Substitutions in a nanobody against a Methylobacterium DUF6894 protein

A glutamate projects from a helix of the target, a DUF6894 family protein from Methylobacterium. Around it lie hydrophobic side chains, and beyond them more acidic ones. The binder is a 118-residue nanobody, and both chains are numbered sequentially, without an antibody numbering scheme. All structures and outcomes here are computer predictions, with no binding measured.

Target sequence: MRYYIDIEDRQRHSFDCEGIELPDLEAAKAEAIAVILDVCRDAFIGRMQDELTASVRDESGGMLFRAKLLLHKERLG

Starting binder: EVQLQASGGGLVQPGGSLRLSCAASGIIVSSYIVSWYRQAPGKQREVVATITISGTLTYQDSVEGRFTISRDMAKNTVYLQMNSLKPEDTAVYFCNARTYRGGLVSYWGQGTQVTVSS

The predicted pose of the binder on its target:
């Protein structure tokens, strides 16, 4: 089946028009998580973001899964 | 600068084996969706095997069980092991790397010819 993985933070939104052929939704979830972890260094350190979201869509545009990665920073003292 | 160098093609007899290599520089192959495509004369380019960022492997039905895609992190290289080759596998084979870094960016390597003939 073909799945589409979108990535966004407060500055950028990447809309996946090409998609990836994957065996099932579990593979698509794993891929979305792998992608968000792969890009998070640049987002959090390079562009000083604190939130990154990966979304999985099907061919009909239906939203099937969302993962968020949050960097919570607190000043102490 | 990103470069993908495909190699390992050649002429083999039906039933033979070849291993294609896609050596990458300027990228780290595990951060990319890497696919092998092939194009026979007069036909559209088609995907034959993919290894994704999460490590999921997918294959075109006609090659499943005969072809194996893998990656070697130490050599920054993706391989396509092609066994039980058939005349219909004759094509130019290309590697492609797609990433979510910097937006949805894709890179193509040069092709390597595979010819299966008696």
């Amino acid at each position: 089946m073909r799945y589409y993985i979108d990535i966004e933070d407060r500055q950028r939104h990447s809309f996946d028009c090409e998609g990836i052929e994957l065996p099932d939704l579990e593979a698509a979830k794993a891929e979305a998580i792998a992608v968000i972890l792969d890009v998070c260094r640049d987002a959090f350190i390079g562009r000083m973001q604190d939130e990154l979201t990966a979304s999985v869509r099907d061919e009909s545009g239906g939203m099937l899964f969302r993962a968020k990665l949050l960097l919570h920073k607190e000043r102490l003292g | 600068e990103v470069q993908l160098q495909a190699s390992g093609g050649g002429l083999v007899q039906p039933g033979g084996s070849l291993r294609l290599s896609c050596a990458a520089s300027g990228i780290i192959v595990s951060s990319y969706i890497v696919s092998w495509y092939r194009q026979a004369p007069g036909k559209q380019r088609e995907v034959v095997a993919t290894i994704t960022i999460s490590g999921t492997l997918t294959y075109q039905d006609s090659v499943e069980g005969r072809f194996t895609i893998s990656r070697d992190m130490a050599k920054n290289t993706v391989y396509l092991q092609m066994n039980s080759l058939k005349p219909e596998d004759t094509a130019v084979y290309f590697c492609n790397a797609r990433t979510y870094r910097g937006g949805l960016v894709s890179y193509w390597g040069q092709g390597t010819q595979v010819t299966v003939s008696s």

Each candidate is made from the incumbent, the best design so far, and compared with it.

The binder's Ser31, in CDR1, hydrogen-bonds to the target's Asp38. Its Thr52, in CDR2, packs against the target's Ile20 and hydrogen-bonds to the helix glutamate, Glu31. What would you expect from S31N with T52L? Expect weaker binding, likely. Asn31 only grazes Asp38, and Leu52 reaches the target's Leu22 but cannot hydrogen-bond to Glu31. Either substitution could be responsible, and neither is kept.

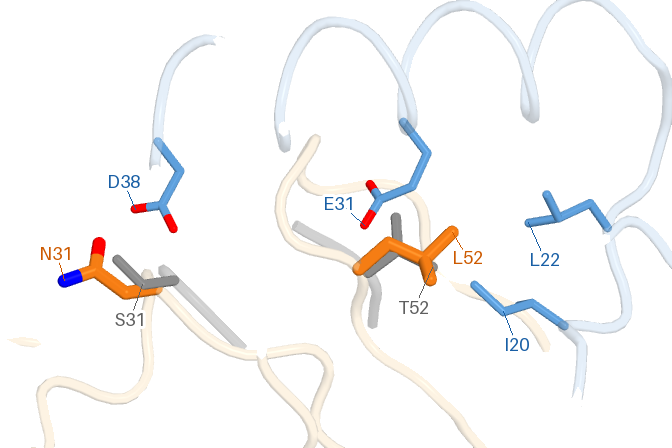
S31N and T52L near the target's Ile20, Leu22, Glu31 and Asp38, with old side chains gray, new ones orange and target residues blue. Throughout, dashed lines are the polar contacts of just the one model drawn; the text follows the consensus of the predictions, so the two can differ.

T52F alone puts an aromatic ring in place of that threonine. In which direction does binding change? Downward: predicted binding deteriorates. Phe52 lies against the target's Glu31 and Ala34, giving up both the hydrogen bond and the Ile20 contact. The ring may be too bulky to sit where threonine does.

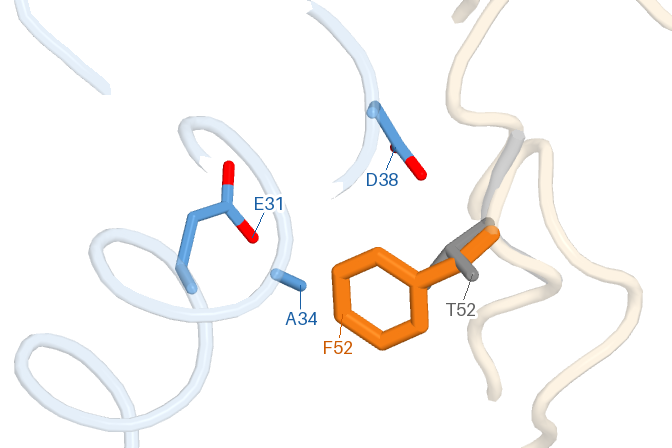
T52F by the target's Glu31, Ala34 and Asp38, with the old binder laid onto the new pose.

Suppose the incumbent acquires T52F together with T99I, at a CDR3 position with no steady target contact. Which way would binding move? Sharply downward, most likely. Phe52 now touches the target's Ile20, Leu22 and Glu31, while Ile99 makes no lasting contact. CDR3 loses contacts with the target's Asp16, Gly19 and Val35. Since T52F alone costs less, T99I may add harm by disturbing that loop.

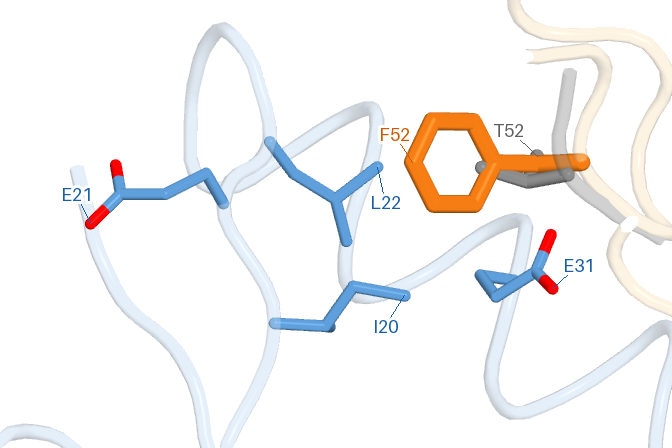
T52F beside the target's Ile20, Glu21, Leu22 and Glu31.

The binder's Tyr32, in CDR1, has no steady target contact, and its Leu104, in CDR3, rests on the target's Asp16. Does Y32F with L104M improve binding, or is it a liability? It improves predicted binding, and this candidate becomes the incumbent. Met104 touches the target's Ser14 as well as Asp16, while Phe32 remains out of steady contact. This comparison cannot divide the credit.

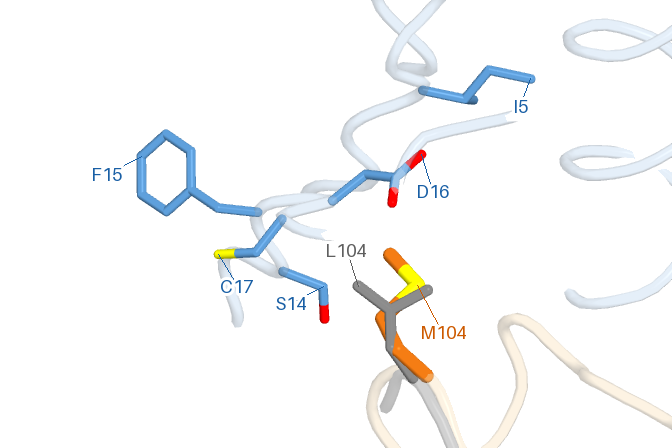
L104M near the target's Ile5, Ser14, Phe15, Asp16 and Cys17.

The incumbent's Arg98, in CDR3, forms salt bridges with Asp16 and Glu18 in a target loop and hydrogen-bonds to the backbone of Gly19. What should R98M do? Expect much weaker binding. Met98 holds no steady contact with the target. Methionine is long and flexible but uncharged, which probably leaves the acidic loop without a partner.

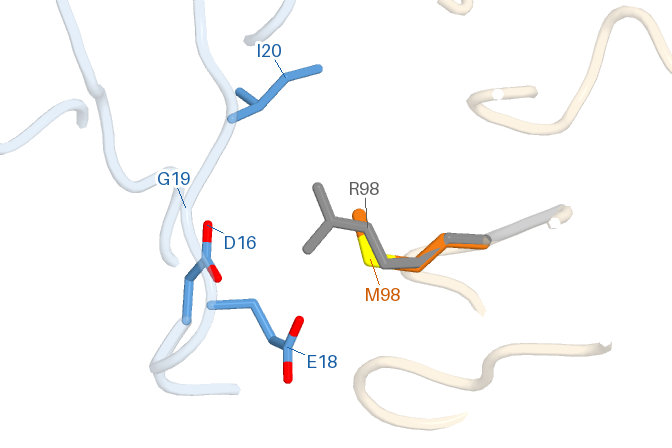
R98M facing the target's Asp16, Glu18, Gly19 and Ile20.

T52I replaces the binder threonine that touches the target's Ile20 and Glu31. What is the direction of any change? There is essentially none in the prediction, and the incumbent stays. Ile52 adds packing on the target's Leu22 but loses the Glu31 hydrogen bond, while the binder's Tyr100 shifts its own from the target's Asp16 to Glu31. Isoleucine branches at the beta carbon as threonine does, so shape may matter more here than the hydroxyl.

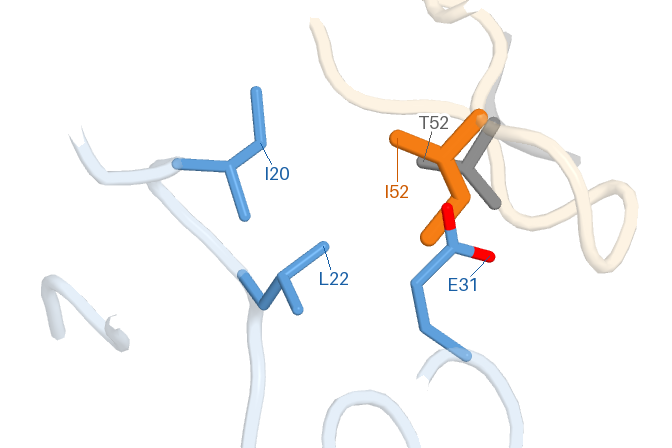
T52I among the target's Ile20, Leu22 and Glu31.

The binder's Thr58, in CDR2, just brushes the target's Glu21, Leu22 and Pro23. If the incumbent acquires T58D, where does binding go? Downward, most likely. Asp58 sits against Glu21, and placing two negative charges together plausibly costs more than the closer contact earns.

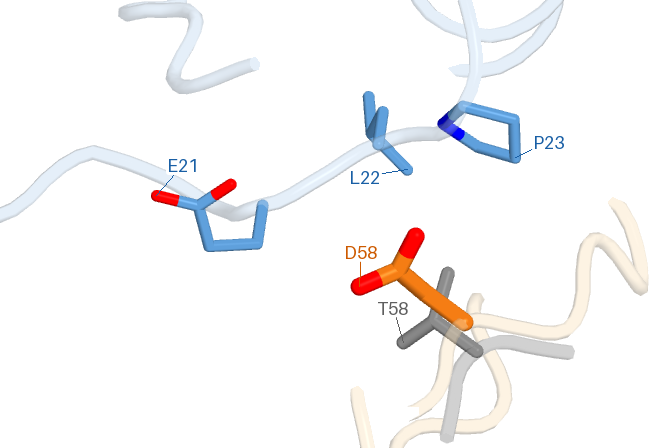
T58D next to the target's Glu21, Leu22 and Pro23.

The binder's Tyr100, in CDR3, packs on the target's Ile5 and Val35 and hydrogen-bonds to Asp16. Is Y100K a help or a liability? It is a predicted liability. Lys100 gains a salt bridge with Asp16 and a backbone hydrogen bond with the target's Ser14, but abandons Ile5 and Val35. Even on an acidic target, a new charge pair apparently fails to repay the loss of a ring covering hydrophobic residues.

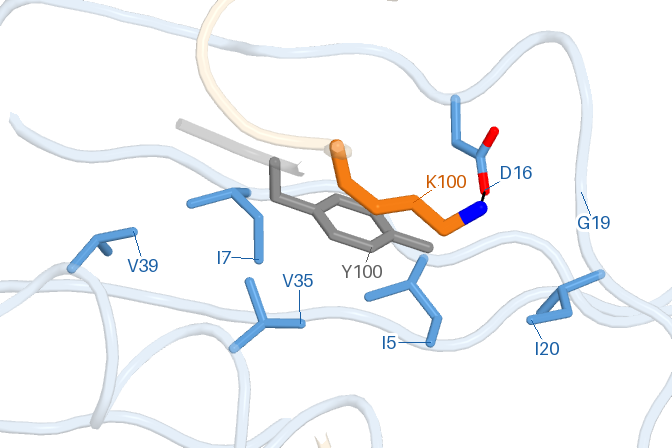
Y100K with the target's Ile5, Ile7, Asp16, Gly19, Ile20, Val35 and Val39.

The binder's Thr56, in CDR2, lies against the target's Leu22 and Pro23. What would you expect of T56W? Weaker binding, probably. Trp56 touches the same two residues, so the contacts offer no clear explanation. The large ring finds no additional partner and may be left partly exposed.

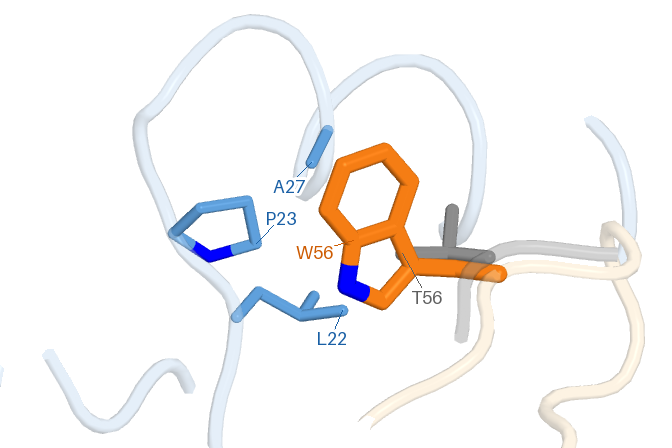
T56W by the target's Leu22, Pro23 and Ala27.

The binder's Ser54, in CDR2, packs on the target's Ala30 and Glu31, and hydrogen-bonds to Glu31 through both backbone and side chain. Which way does S54A shift binding? Upward: predicted binding improves, making this the new incumbent. Ala54 keeps the packing and the backbone bond, while the side-chain bond disappears, as does the one from the binder's Tyr100 to the target's Asp16. Lost bonds do not explain a gain, but a methyl group may be cheaper than a hydroxyl to bury against this helix.

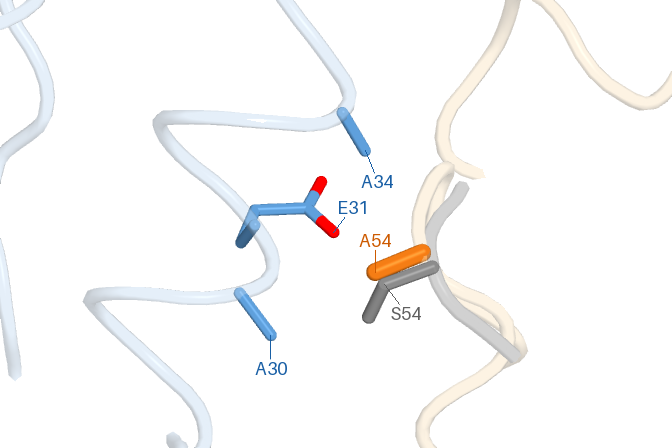
S54A against the target's Ala30, Glu31 and Ala34.

Suppose T52K replaces the binder threonine at the target's Ile20 and Glu31. Which way would binding move? Far downward, most likely. Lys52 forms no salt bridge with Glu31, instead lying along the target's Ile20 and Leu22 to hydrogen-bond with the backbone of Glu21. A long charged chain seems a poor fit for a spot that accepts compact, branched ones.

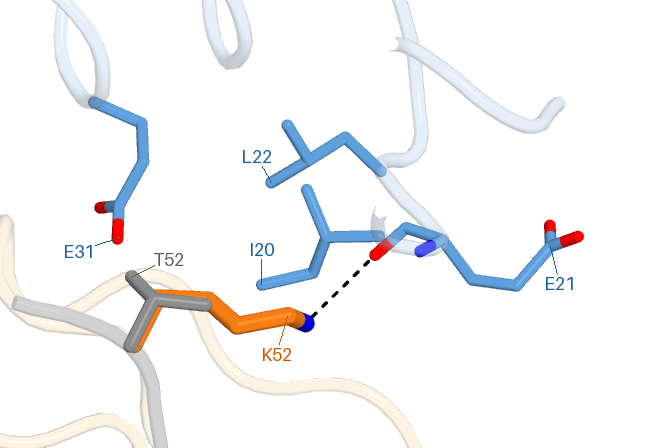
T52K near the target's Ile20, Glu21, Leu22 and Glu31.

The binder's Ser31 still bonds to the target's Asp38, and its Arg98 to the target's Glu18 and Gly19. Does S31N with R98Y help or hurt? It hurts predicted binding badly. Asn31 touches Asp38 without a hydrogen bond. Tyr98 packs on Glu18 and hydrogen-bonds to the target's Asp16, but cannot form a salt bridge. Lost charge would fit the R98M result, although S31N may contribute.

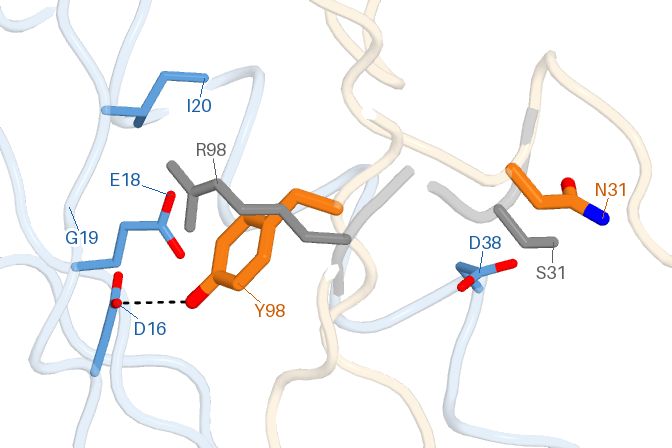
R98Y and S31N with the target's Asp16, Glu18, Gly19, Ile20 and Asp38.

At those same two binder positions, what would you expect from S31Y with R98K? Expect much weaker binding. Lys98 forms salt bridges with the target's Asp16 and Glu18 and keeps the Gly19 bond, though not arginine's packing on Glu18. Tyr31 hardly reaches the target's Asp38. The cost could come from the bulky tyrosine, from losing arginine's flat guanidinium group, or from both.

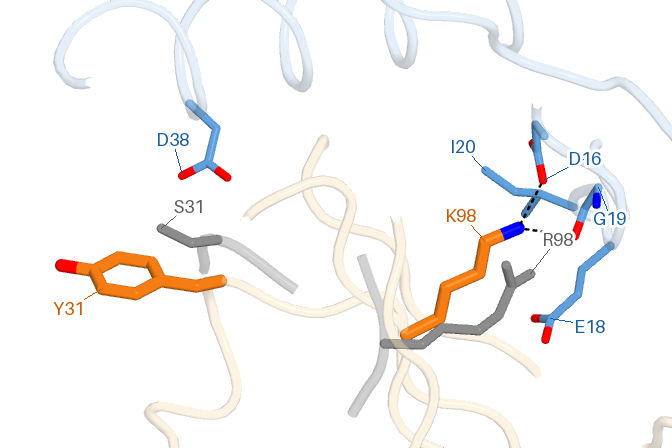
R98K and S31Y with the target's Asp16, Glu18, Gly19, Ile20 and Asp38.

R98E reverses the charge of the binder arginine paired with the target's Glu18. In which direction does binding change? Steeply downward, in the prediction. Glu98 loses the salt bridge and the bond to the target's Gly19, and sits close to Glu18, where like charges presumably repel.

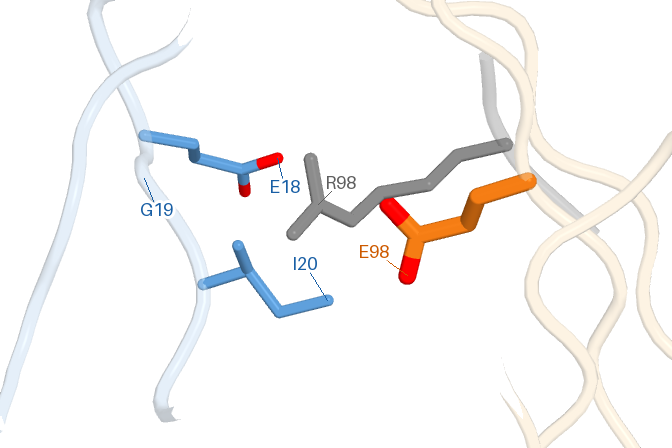
R98E facing the target's Glu18, Gly19 and Ile20.

The binder's Ser30, in CDR1, has no steady target contact. If the incumbent acquires S30G, where does binding move? Probably nowhere, and the incumbent is retained. Gly30 makes only glancing contact with the target's Asp38, suggesting that little depends on the serine side chain.

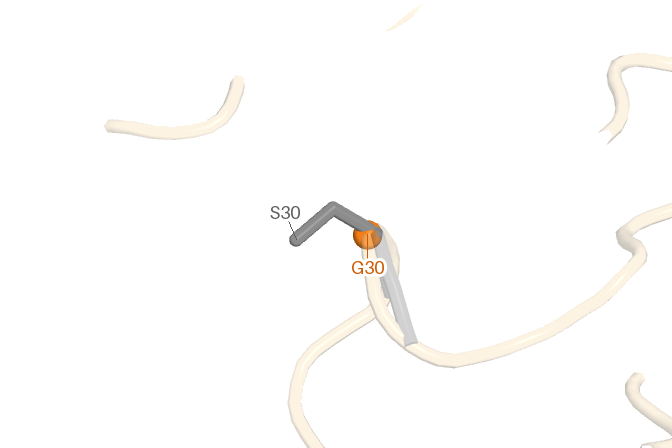
S30G, with no target residue close enough to be drawn.

The incumbent's Met104 now only skims the target's Asp16. Is M104L, which restores the starting residue, an improvement or a liability? It improves predicted binding and is kept. Leu104 packs on Asp16, and the binder's Tyr100 gains packing on the target's Ser14 and a hydrogen bond to the backbone of Ile5. The less flexible leucine may help settle CDR3. This hints that Y32F drove the earlier paired gain, though S54A has since changed the background.

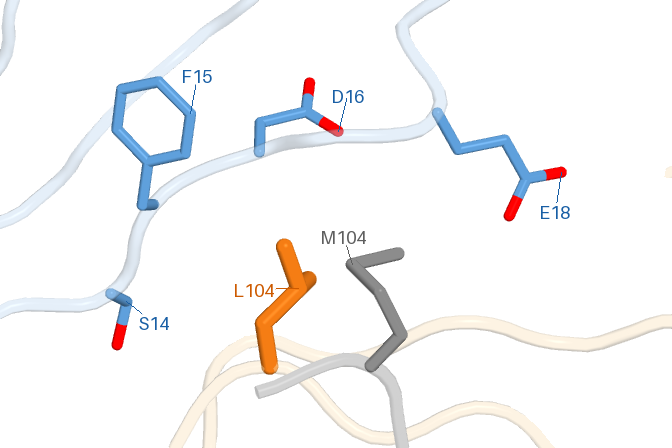
M104L beside the target's Ser14, Phe15, Asp16 and Glu18.

What would you expect if T56I replaced the binder threonine resting on the target's Leu22 and Pro23? Expect weaker binding, likely. Ile56 keeps Leu22 but trades Pro23 for the target's Ala27. Tryptophan also fares worse despite keeping Pro23, so this position may simply prefer a small, polar side chain.

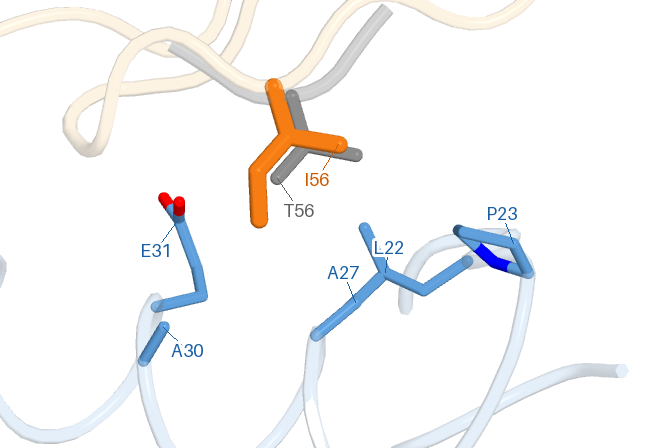
T56I near the target's Leu22, Pro23, Ala27, Ala30 and Glu31.

The best design overall is the incumbent produced by M104L, which differs from the start only by Y32F and S54A. Its interface is modelled with confidence, and it is predicted to bind far better than the starting nanobody.

Final binder: EVQLQASGGGLVQPGGSLRLSCAASGIIVSSFIVSWYRQAPGKQREVVATITIAGTLTYQDSVEGRFTISRDMAKNTVYLQMNSLKPEDTAVYFCNARTYRGGLVSYWGQGTQVTVSS

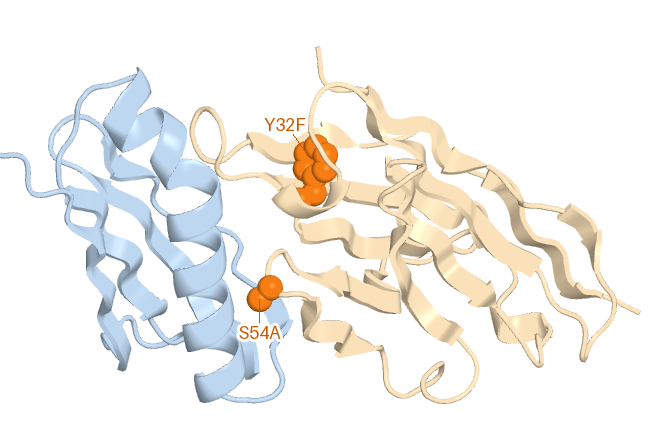
The final complex, with the target pale blue, the binder pale orange and side chains that differ from the start as orange spheres.

Against this target, the predictions favor compact CDR2 residues along the helix. The binder's Thr52 and the backbones of its Ile53 and Ala54 hold the target's Glu31. Position 52 tolerates isoleucine, position 54 does better with alanine than serine, and position 56 prefers threonine against the target's Leu22 and Pro23. In CDR3, they favor Arg98 at the target's acidic Asp16 and Glu18, Tyr100 over its hydrophobic Ile5, Ile7 and Val35, and Leu104 against Asp16.

The final model also pairs the binder's Ser31 and Arg101 with the target's Asp38, and its Ile33 with the target's Ile20, though none is tested alone. Phe32 is worth keeping, with its role unexplained. The predictions disfavor phenylalanine or lysine at binder position 52, larger hydrophobic residues at 56, negative charge at 58 or 98, removing the positive charge at 98, and trading the ring at 100 for a salt bridge.